Designing a minibinder against an Exo70 protein

The target is an exocyst subunit Exo70 family protein from Mesangiospermae, possibly a single domain of it.

Target sequence: MDALRQRAVFVKESLHKSQTITDNMVSILGSFDHRLSALETAMRPTQIKTHSIRSAHDNIDKTLKAAEGILSQFDQTRMAEAKILRGPHEDLESYLEAIDQLRANVRFFSSNKSFKSSEGIINHANNLLAKAMTKLEEEFKHLLTNYRIHQAYEI

Starting binder sequence: MKELIEEFESFEEKFLDLMRLFHRALKGGNSEEAEKIAEELEEVLIKLQKIAVAMKKYIKENS

A model of the two together, with the target as the first chain:
């Protein structure tokens, strides 16, 4: 029980830490975006706008959108984990959707390995996927057994 | 190794799709469809096991 409780605490703390970092990045980058837009407006168009100010604005905008994507993936991962902990028996459709979301999350973070937390996130998601697939195989066997018992009684 | 991982992921997706169809066939009382899908699911599970064994063998031989 202590080892299982410690694993659950570690996973929860790791996910919360990663989300907090992402939230802070989104806030900071949003502030930079507003300040750069105000500077560009204050420098009101002469025919000369410096390429580096526009490039910085574009780069911050791209980073903000990437951070929002990461935040969305964290939220989806938490909802998927809750569904997997409930198991496949009560709501198989919801459980399968959670597995689909976890597979998408792994692909997303694998494509964006530049993020500092990506390796830990990918490892957590893969472990959860392995557990989820094992439980799904068990549910298949359960459903098949019940089906075949029912068929035997109807003959 | 990359080919094995891609194949494993492909059969994982097929397993998920077939589980969805199997569940719907059971709920709809379509016994013929449910049995057909169950046969396909059993074959997919065997494939997943074979691929997993191949990946473990590759890792062992290259470690």
């Amino acid at each position: 029980m202590d080892a299982l409780r410690q694993r659950a605490v570690f996973v929860k703390e790791s996910l919360h830490k990663s989300q907090t970092i992402t939230d802070n990045m989104v806030s900071i980058l949003g502030s930079f975006d507003h300040r750069l837009s105000a500077l560009e407006t204050a420098m009101r168009p002469t025919q000369i706008k410096t390429h580096s100010i526009r490039s910085a604005h574009d780069n911050i905008d791209k980073t903000l959108k990437a951070a929002e994507g990461i935040l969305s993936q964290f939220d989806q991962t938490r909802m998927a984990e809750a569904k997997i902990l409930r198991g496949p028996h009560e709501d198989l459709e919801s459980y399968l959707e959670a597995i689909d979301q976890l597979r998408a999350n792994v692909r997303f973070f694998s494509s964006n390995k530049s993020f500092k937390s990506s390796e830990g996130i990918i490892n957590h998601a893969n472990n959860l996927l392995a557990k989820a697939m094992t439980k799904l195989e068990e549910e298949f066997k359960h459903l098949l057994t019940n089906y075949r018992i029912h068929q035997a009684y109807e003959i | 190794m990359k080919e094995l991982i891609e194949e494993f992921e492909s059969f994982e997706e097929k397993f998920l799709d077939l589980m969805r169809l199997f569940h719907r066939a059971l709920k709809g009382g379509n016994s013929e469809e449910a049995e057909k899908i169950a046969e396909e699911l059993e074959e997919v599970l065997i494939k997943l096991q074979k691929i997993a064994v191949a990946m473990k063998k590759y890792i062992k031989e290259n470690s």

All structures and binding effects described here are computed, not measured.

1. What does E13D do in the binder's first helix? Glu13 only grazes the target's Arg103. The substitution is predicted to be tolerated, ranking level with the parent sequence (the best design so far), which stays as it is. Asp13 forms a salt bridge with Arg103, and the binder's Glu35 gains contact with the target's Tyr147. The new charge pair may add little because the binder's Glu12 already pairs with that arginine.

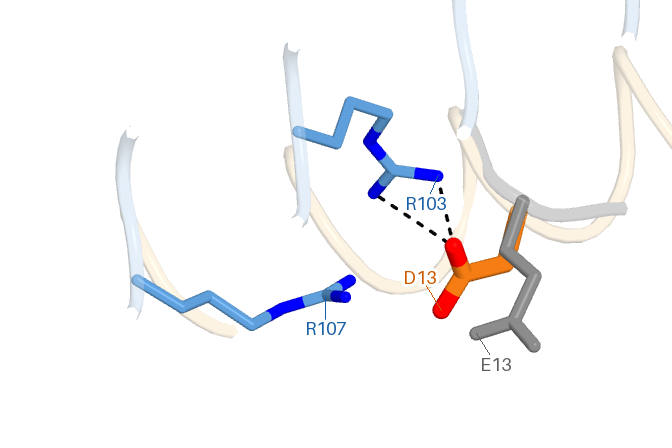
E13D near the target's Arg103 and Arg107, with the old side chain in gray, the new one in orange and target residues in blue. Each close-up shows one of several predicted models, with close polar atoms joined by dashes; the description keeps to bonds found in a majority of the models.

2. How does S31L fare in the second helix? Ser31 rests against the target's Tyr147, makes a backbone hydrogen bond to it and also hydrogen-bonds to the target's Gln151. The variant ranks worse and is dropped. The model cannot place it on the target with confidence, so its contacts are unknown. Leucine's side chain cannot hydrogen-bond, and this spot may prefer something small and polar.

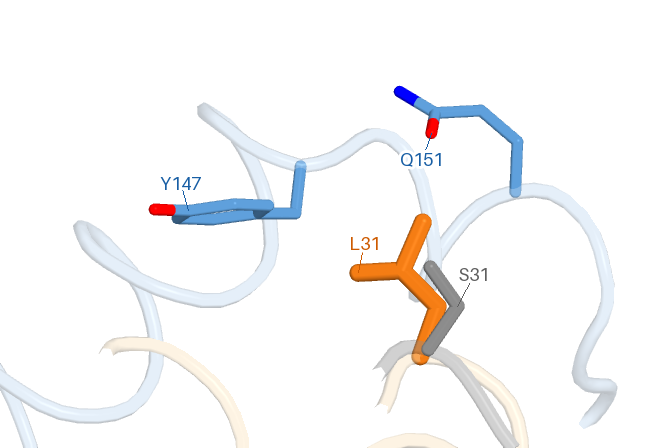
S31L beside the target's Tyr147 and Gln151.

3. What happens when E35Q removes a charge from the second helix? Glu35 forms a salt bridge with the target's Arg148. By the model, the variant is less likely to bind, and it is set aside. No reliable bound structure emerges, but glutamine is so close to glutamate in size that the lost charge is the likely cause.

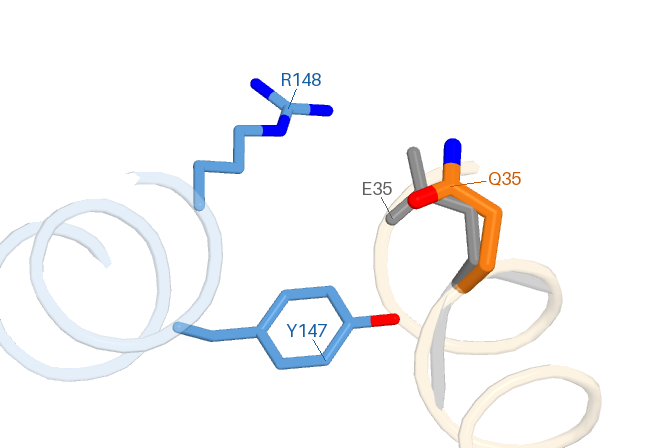
E35Q overlaid on the parent's pose, with the target's Tyr147 and Arg148.

4. What about E12D, which shortens an acidic side chain in the first helix? Glu12 pairs with the target's Arg103 and lies against its Met133. The variant comes out behind in the prediction, so Glu12 stays. How it would dock is uncertain. Aspartate keeps the charge but is one methylene shorter, perhaps too short to serve both partners.

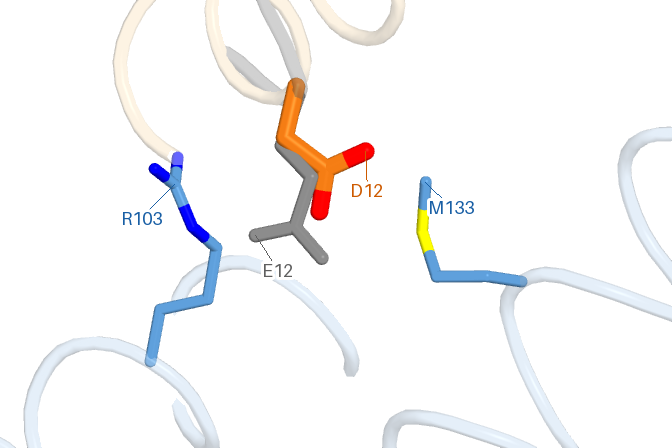
E12D overlaid on the parent's pose, with the target's Arg103 and Met133.

5. And the same shortening one turn earlier, E9D? Glu9 meets the target's Arg103 through a backbone hydrogen bond. This variant ranks better and becomes the parent sequence. Asp9 keeps the same bond, so the contacts do not explain the gain. A shorter acid might simply sit more favorably beside the target's Arg103 and Arg107.

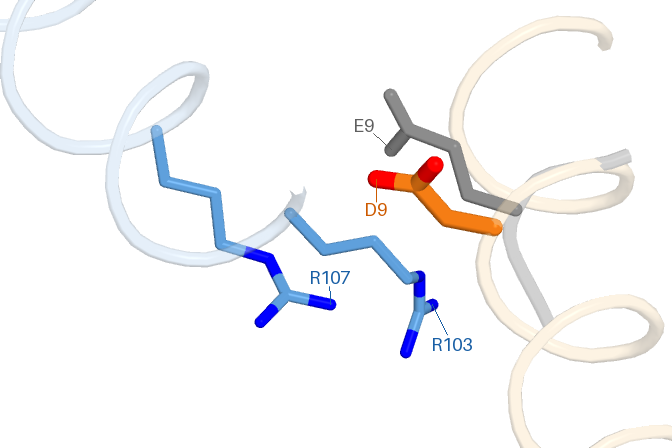
E9D near the target's Arg103 and Arg107.

6. How does L26Y play out late in the first helix? Leu26 nestles against the target's Leu143 and Tyr147. The substitution is predicted to be severely damaging and is discarded. Tyr26 still reaches both residues, but the binder's Phe22 loses touch with the target's Leu144. That suggests the bulky ring disturbs the packing nearby.

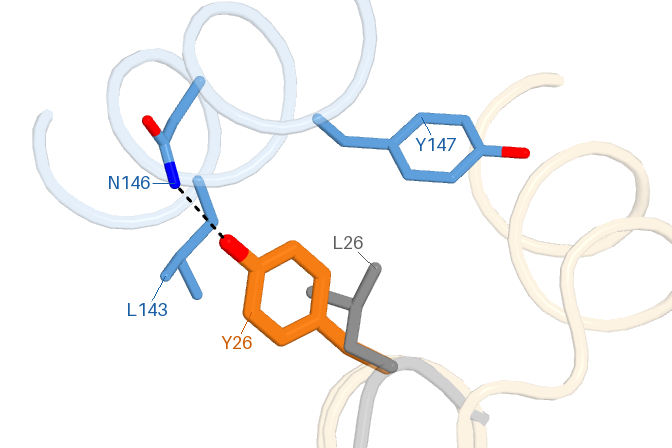
L26Y among the target's Leu143, Asn146 and Tyr147.

7. Does I37V, in the second helix, make a difference? Ile37 has no lasting contact with the target. The ranking hardly moves, and the parent sequence is kept. Val37 also stays clear of the target, which probably explains why trimming it matters so little. Elsewhere, the binder's Glu12 loses some packing against the target's Arg103, at no evident cost.

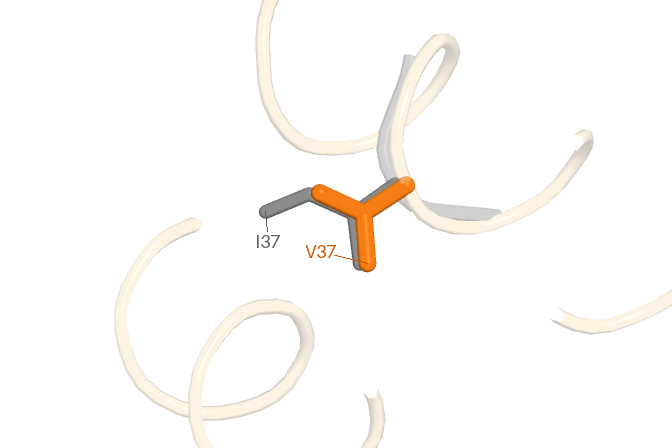
I37V, with no target residue close enough to be drawn.

8. What does L26F bring? It replaces the leucine touching the target's Leu143 and Tyr147 with a ring that lacks tyrosine's hydroxyl. The variant falls far behind in the prediction, with no trustworthy docking, and Leu26 remains. Since both aromatic residues fare badly, the trouble is probably the ring's size and shape rather than the hydroxyl.

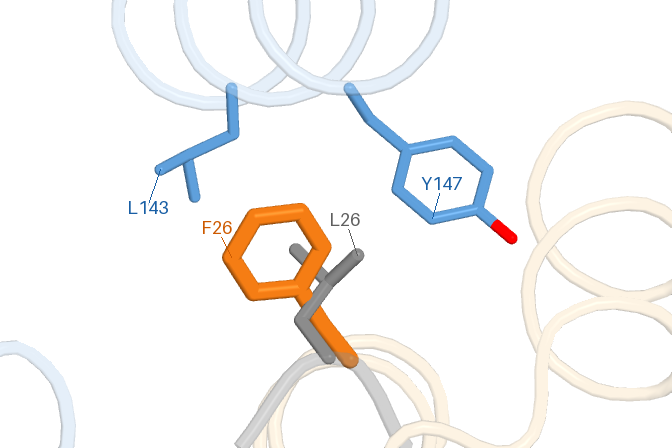
L26F beside the target's Leu143 and Tyr147.

9. How does the first helix take F22I? Phe22 lies on a hydrophobic patch formed by the target's Phe140, Leu143 and Leu144. The variant is predicted to bind much more weakly and is rejected. The model finds no convincing arrangement for the complex. Isoleucine is also nonpolar, but its shorter, branched shape probably cannot cover the patch as the flat phenyl ring does.

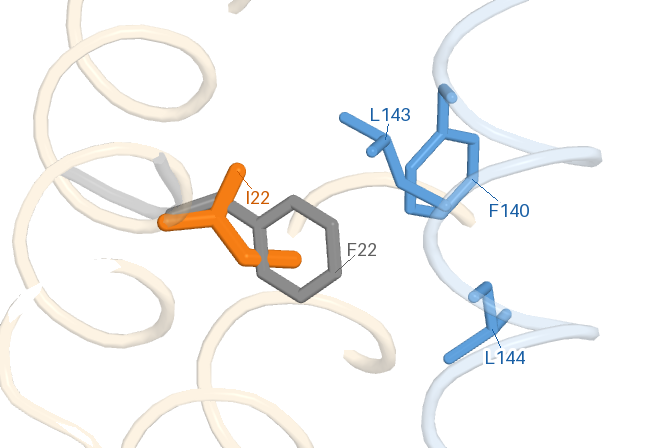
F22I overlaid on the parent's pose, with the target's Phe140, Leu143 and Leu144.

10. What comes of M19F, one turn back along that helix? Met19 fits among the target's Leu96, Leu136 and Phe140. The variant ranks worse, so methionine is retained. Phe19 keeps Leu136 and Phe140 and reaches the target's Leu92, Glu139 and Leu143, but gives up Leu96. Touching more residues need not mean fitting better, and a flexible chain may follow this surface more closely than a rigid ring.

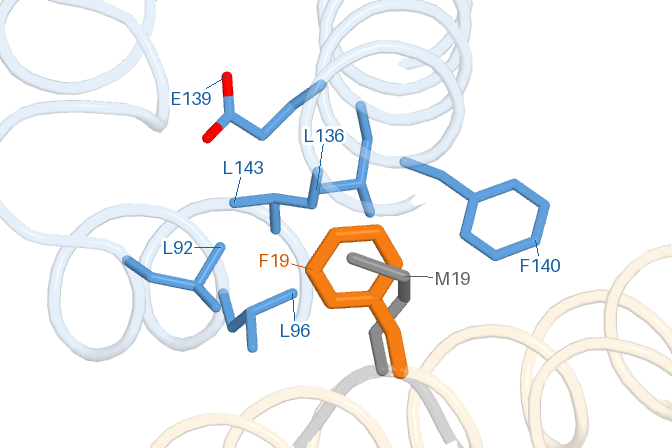
M19F among the target's Leu92, Leu96, Leu136, Glu139, Phe140 and Leu143.

11. What is the effect of A38E in the second helix? Ala38 sits against the target's Phe140 and Leu144. By the model, the variant is far less likely to bind, and it goes no further. Its position on the target is left unresolved. Although the target's Arg148 is nearby, glutamate probably forces both bulk and charge into a close, nonpolar contact.

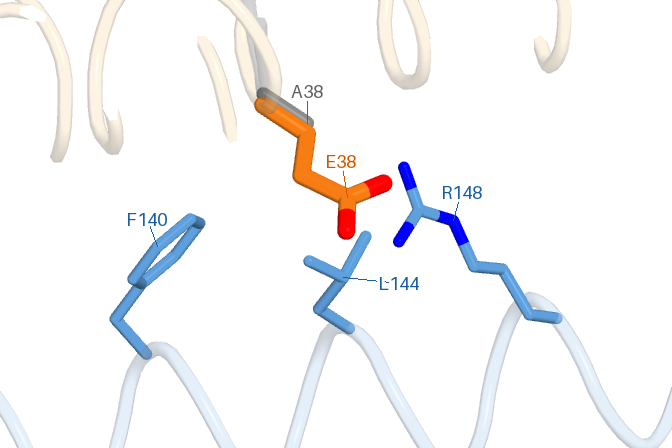
A38E overlaid on the parent's pose, with the target's Phe140, Leu144 and Arg148.

12. How does E42Q compare, further along the second helix? Glu42 leans on the target's Phe140 and forms a salt bridge with its Arg148. The prediction is essentially unchanged, and the substitution is not adopted. Gln42 keeps the Phe140 contact and loses the salt bridge. That bridge seems dispensable, perhaps because the binder's Glu35 is the arginine's more important partner.

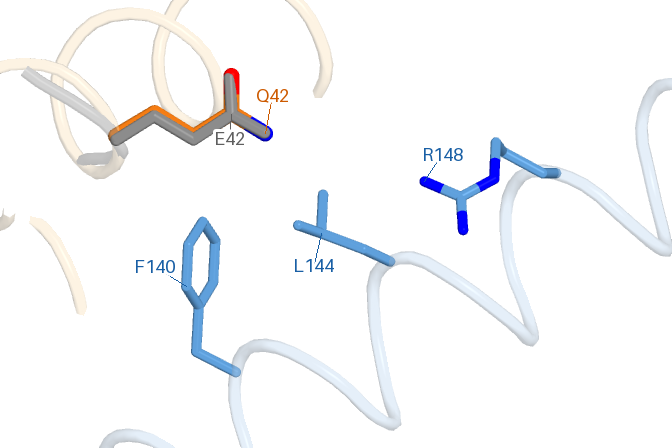
E42Q near the target's Phe140, Leu144 and Arg148.

13. What follows from enlarging a ring with F22W? Phe22, again, covers the target's Phe140, Leu143 and Leu144. The variant comes out behind in the prediction and is dropped, though the loss is smaller than with isoleucine. Trp22 touches the same residues, but its neighbors' contacts shift. The binder's Met19 and Glu42 gain the target's Leu92 and Leu144, respectively, while the binder's Leu26 loses Leu143 and its Ala38 loses Phe140. The site seems to prefer a ring, but one of phenylalanine's size.

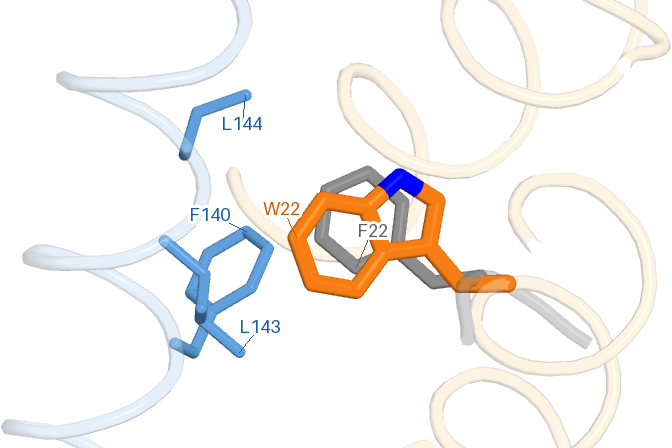
F22W against the target's Phe140, Leu143 and Leu144.

14. Does the change of shape in L41I matter? Leu41, in the second helix, touches the target's Phe140. The substitution is predicted to be advantageous and joins E9D in the parent sequence. Ile41 touches the same residue, so the contacts leave the gain unexplained. Branching closer to the backbone may give a subtly better fit.

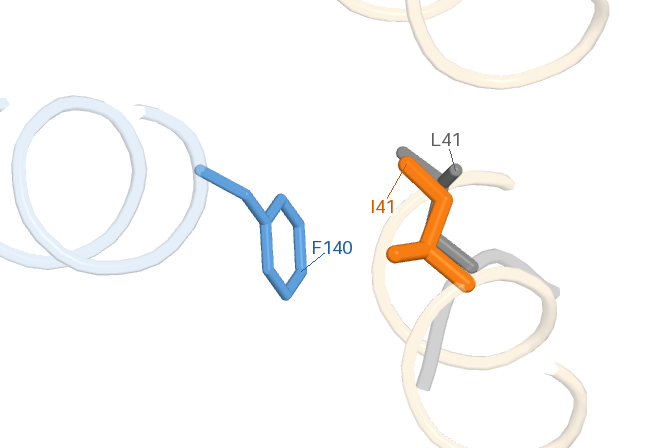
L41I beside the target's Phe140.

15. What does A34V do in the second helix? Ala34 just brushes the target's Tyr147. The variant comes out ahead in the prediction and takes over as the parent sequence. Val34 now rests firmly against the tyrosine. Its extra methyl groups probably fill a gap that alanine leaves open.

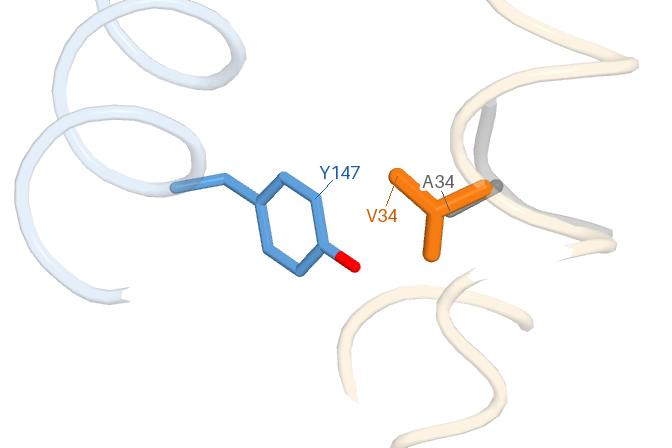
A34V beside the target's Tyr147.

16. How does adding a positive charge with Q49R turn out? Gln49, late in the second helix, makes no consistent contact with the target. The variant ranks about the same, and the parent sequence stands. Arg49 forms a salt bridge with the target's Glu137 but also comes close to its positively charged Lys141. Attraction and repulsion may roughly cancel.

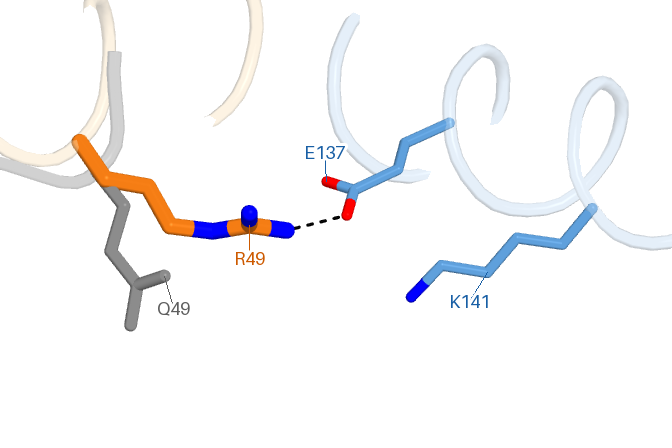
Q49R near the target's Glu137 and Lys141.

17. What about S31D? In the current parent sequence, Ser31 makes only glancing contact with the target's Tyr147. The substitution is predicted to be tolerated but brings no advantage, so serine stays. Asp31 lies against Tyr147 and hydrogen-bonds to it and to the target's Gln151. Such bonds may do little more than replace bonds to water, though a small polar residue seems to suit this spot better than leucine.

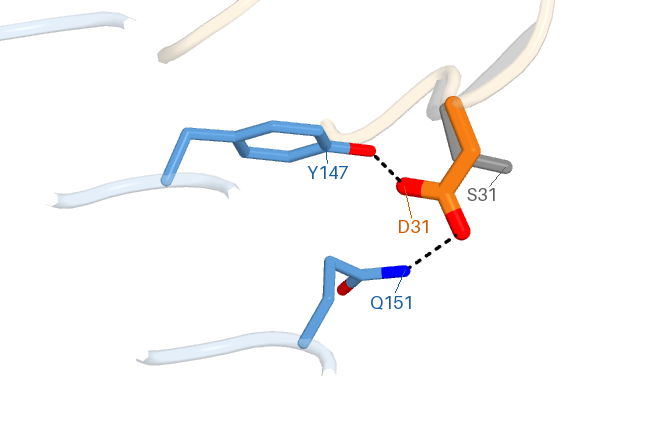
S31D beside the target's Tyr147 and Gln151.

The best design overall carries E9D, L41I and A34V. It ranks far better than the starting binder, and its interface is predicted with confidence.

Final binder sequence: MKELIEEFDSFEEKFLDLMRLFHRALKGGNSEEVEKIAEEIEEVLIKLQKIAVAMKKYIKENS

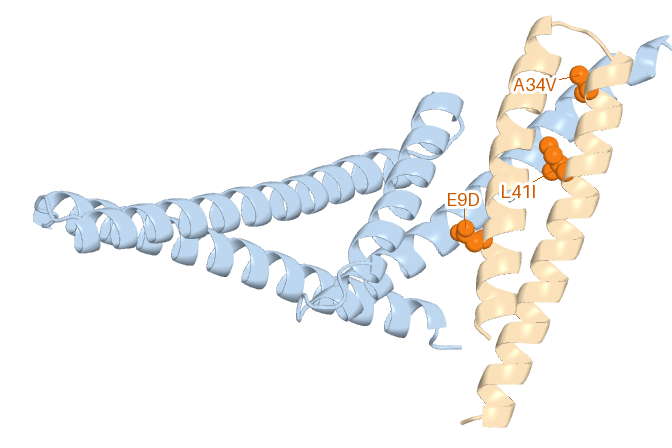
The final complex, with the target in pale blue, the binder in pale orange and the substituted side chains as orange spheres.

The predictions favor a binder that fits closely over the target's hydrophobic surface around Phe140, Leu143, Leu144 and Tyr147. On the binder, that means flexible methionine at 19, phenylalanine at 22, leucine at 26, small alanine at 38, and the branched residues valine at 34 and isoleucine at 41. The binder's Phe15, Leu16, Arg20, His23 and Leu45 also contact the target in the model, but go untested.

Around that core, the predictions favor acids facing the target's arginines. The binder needs full-length glutamate at 12 for Arg103 and a negative charge at 35 for Arg148. It does better with aspartate at 9, which forms salt bridges with Arg103 and Arg107 in the final model. Position 31 suits a small polar residue, while 13, 37, 42 and 49 accept the substitutions tried, and new salt bridges at 13 and 49 bring no predicted gain. The changes to avoid are aromatic rings at 19 or 26, a smaller or larger side chain at 22, leucine at 31, glutamate at 38, a shorter acid at 12 and loss of the charge at 35.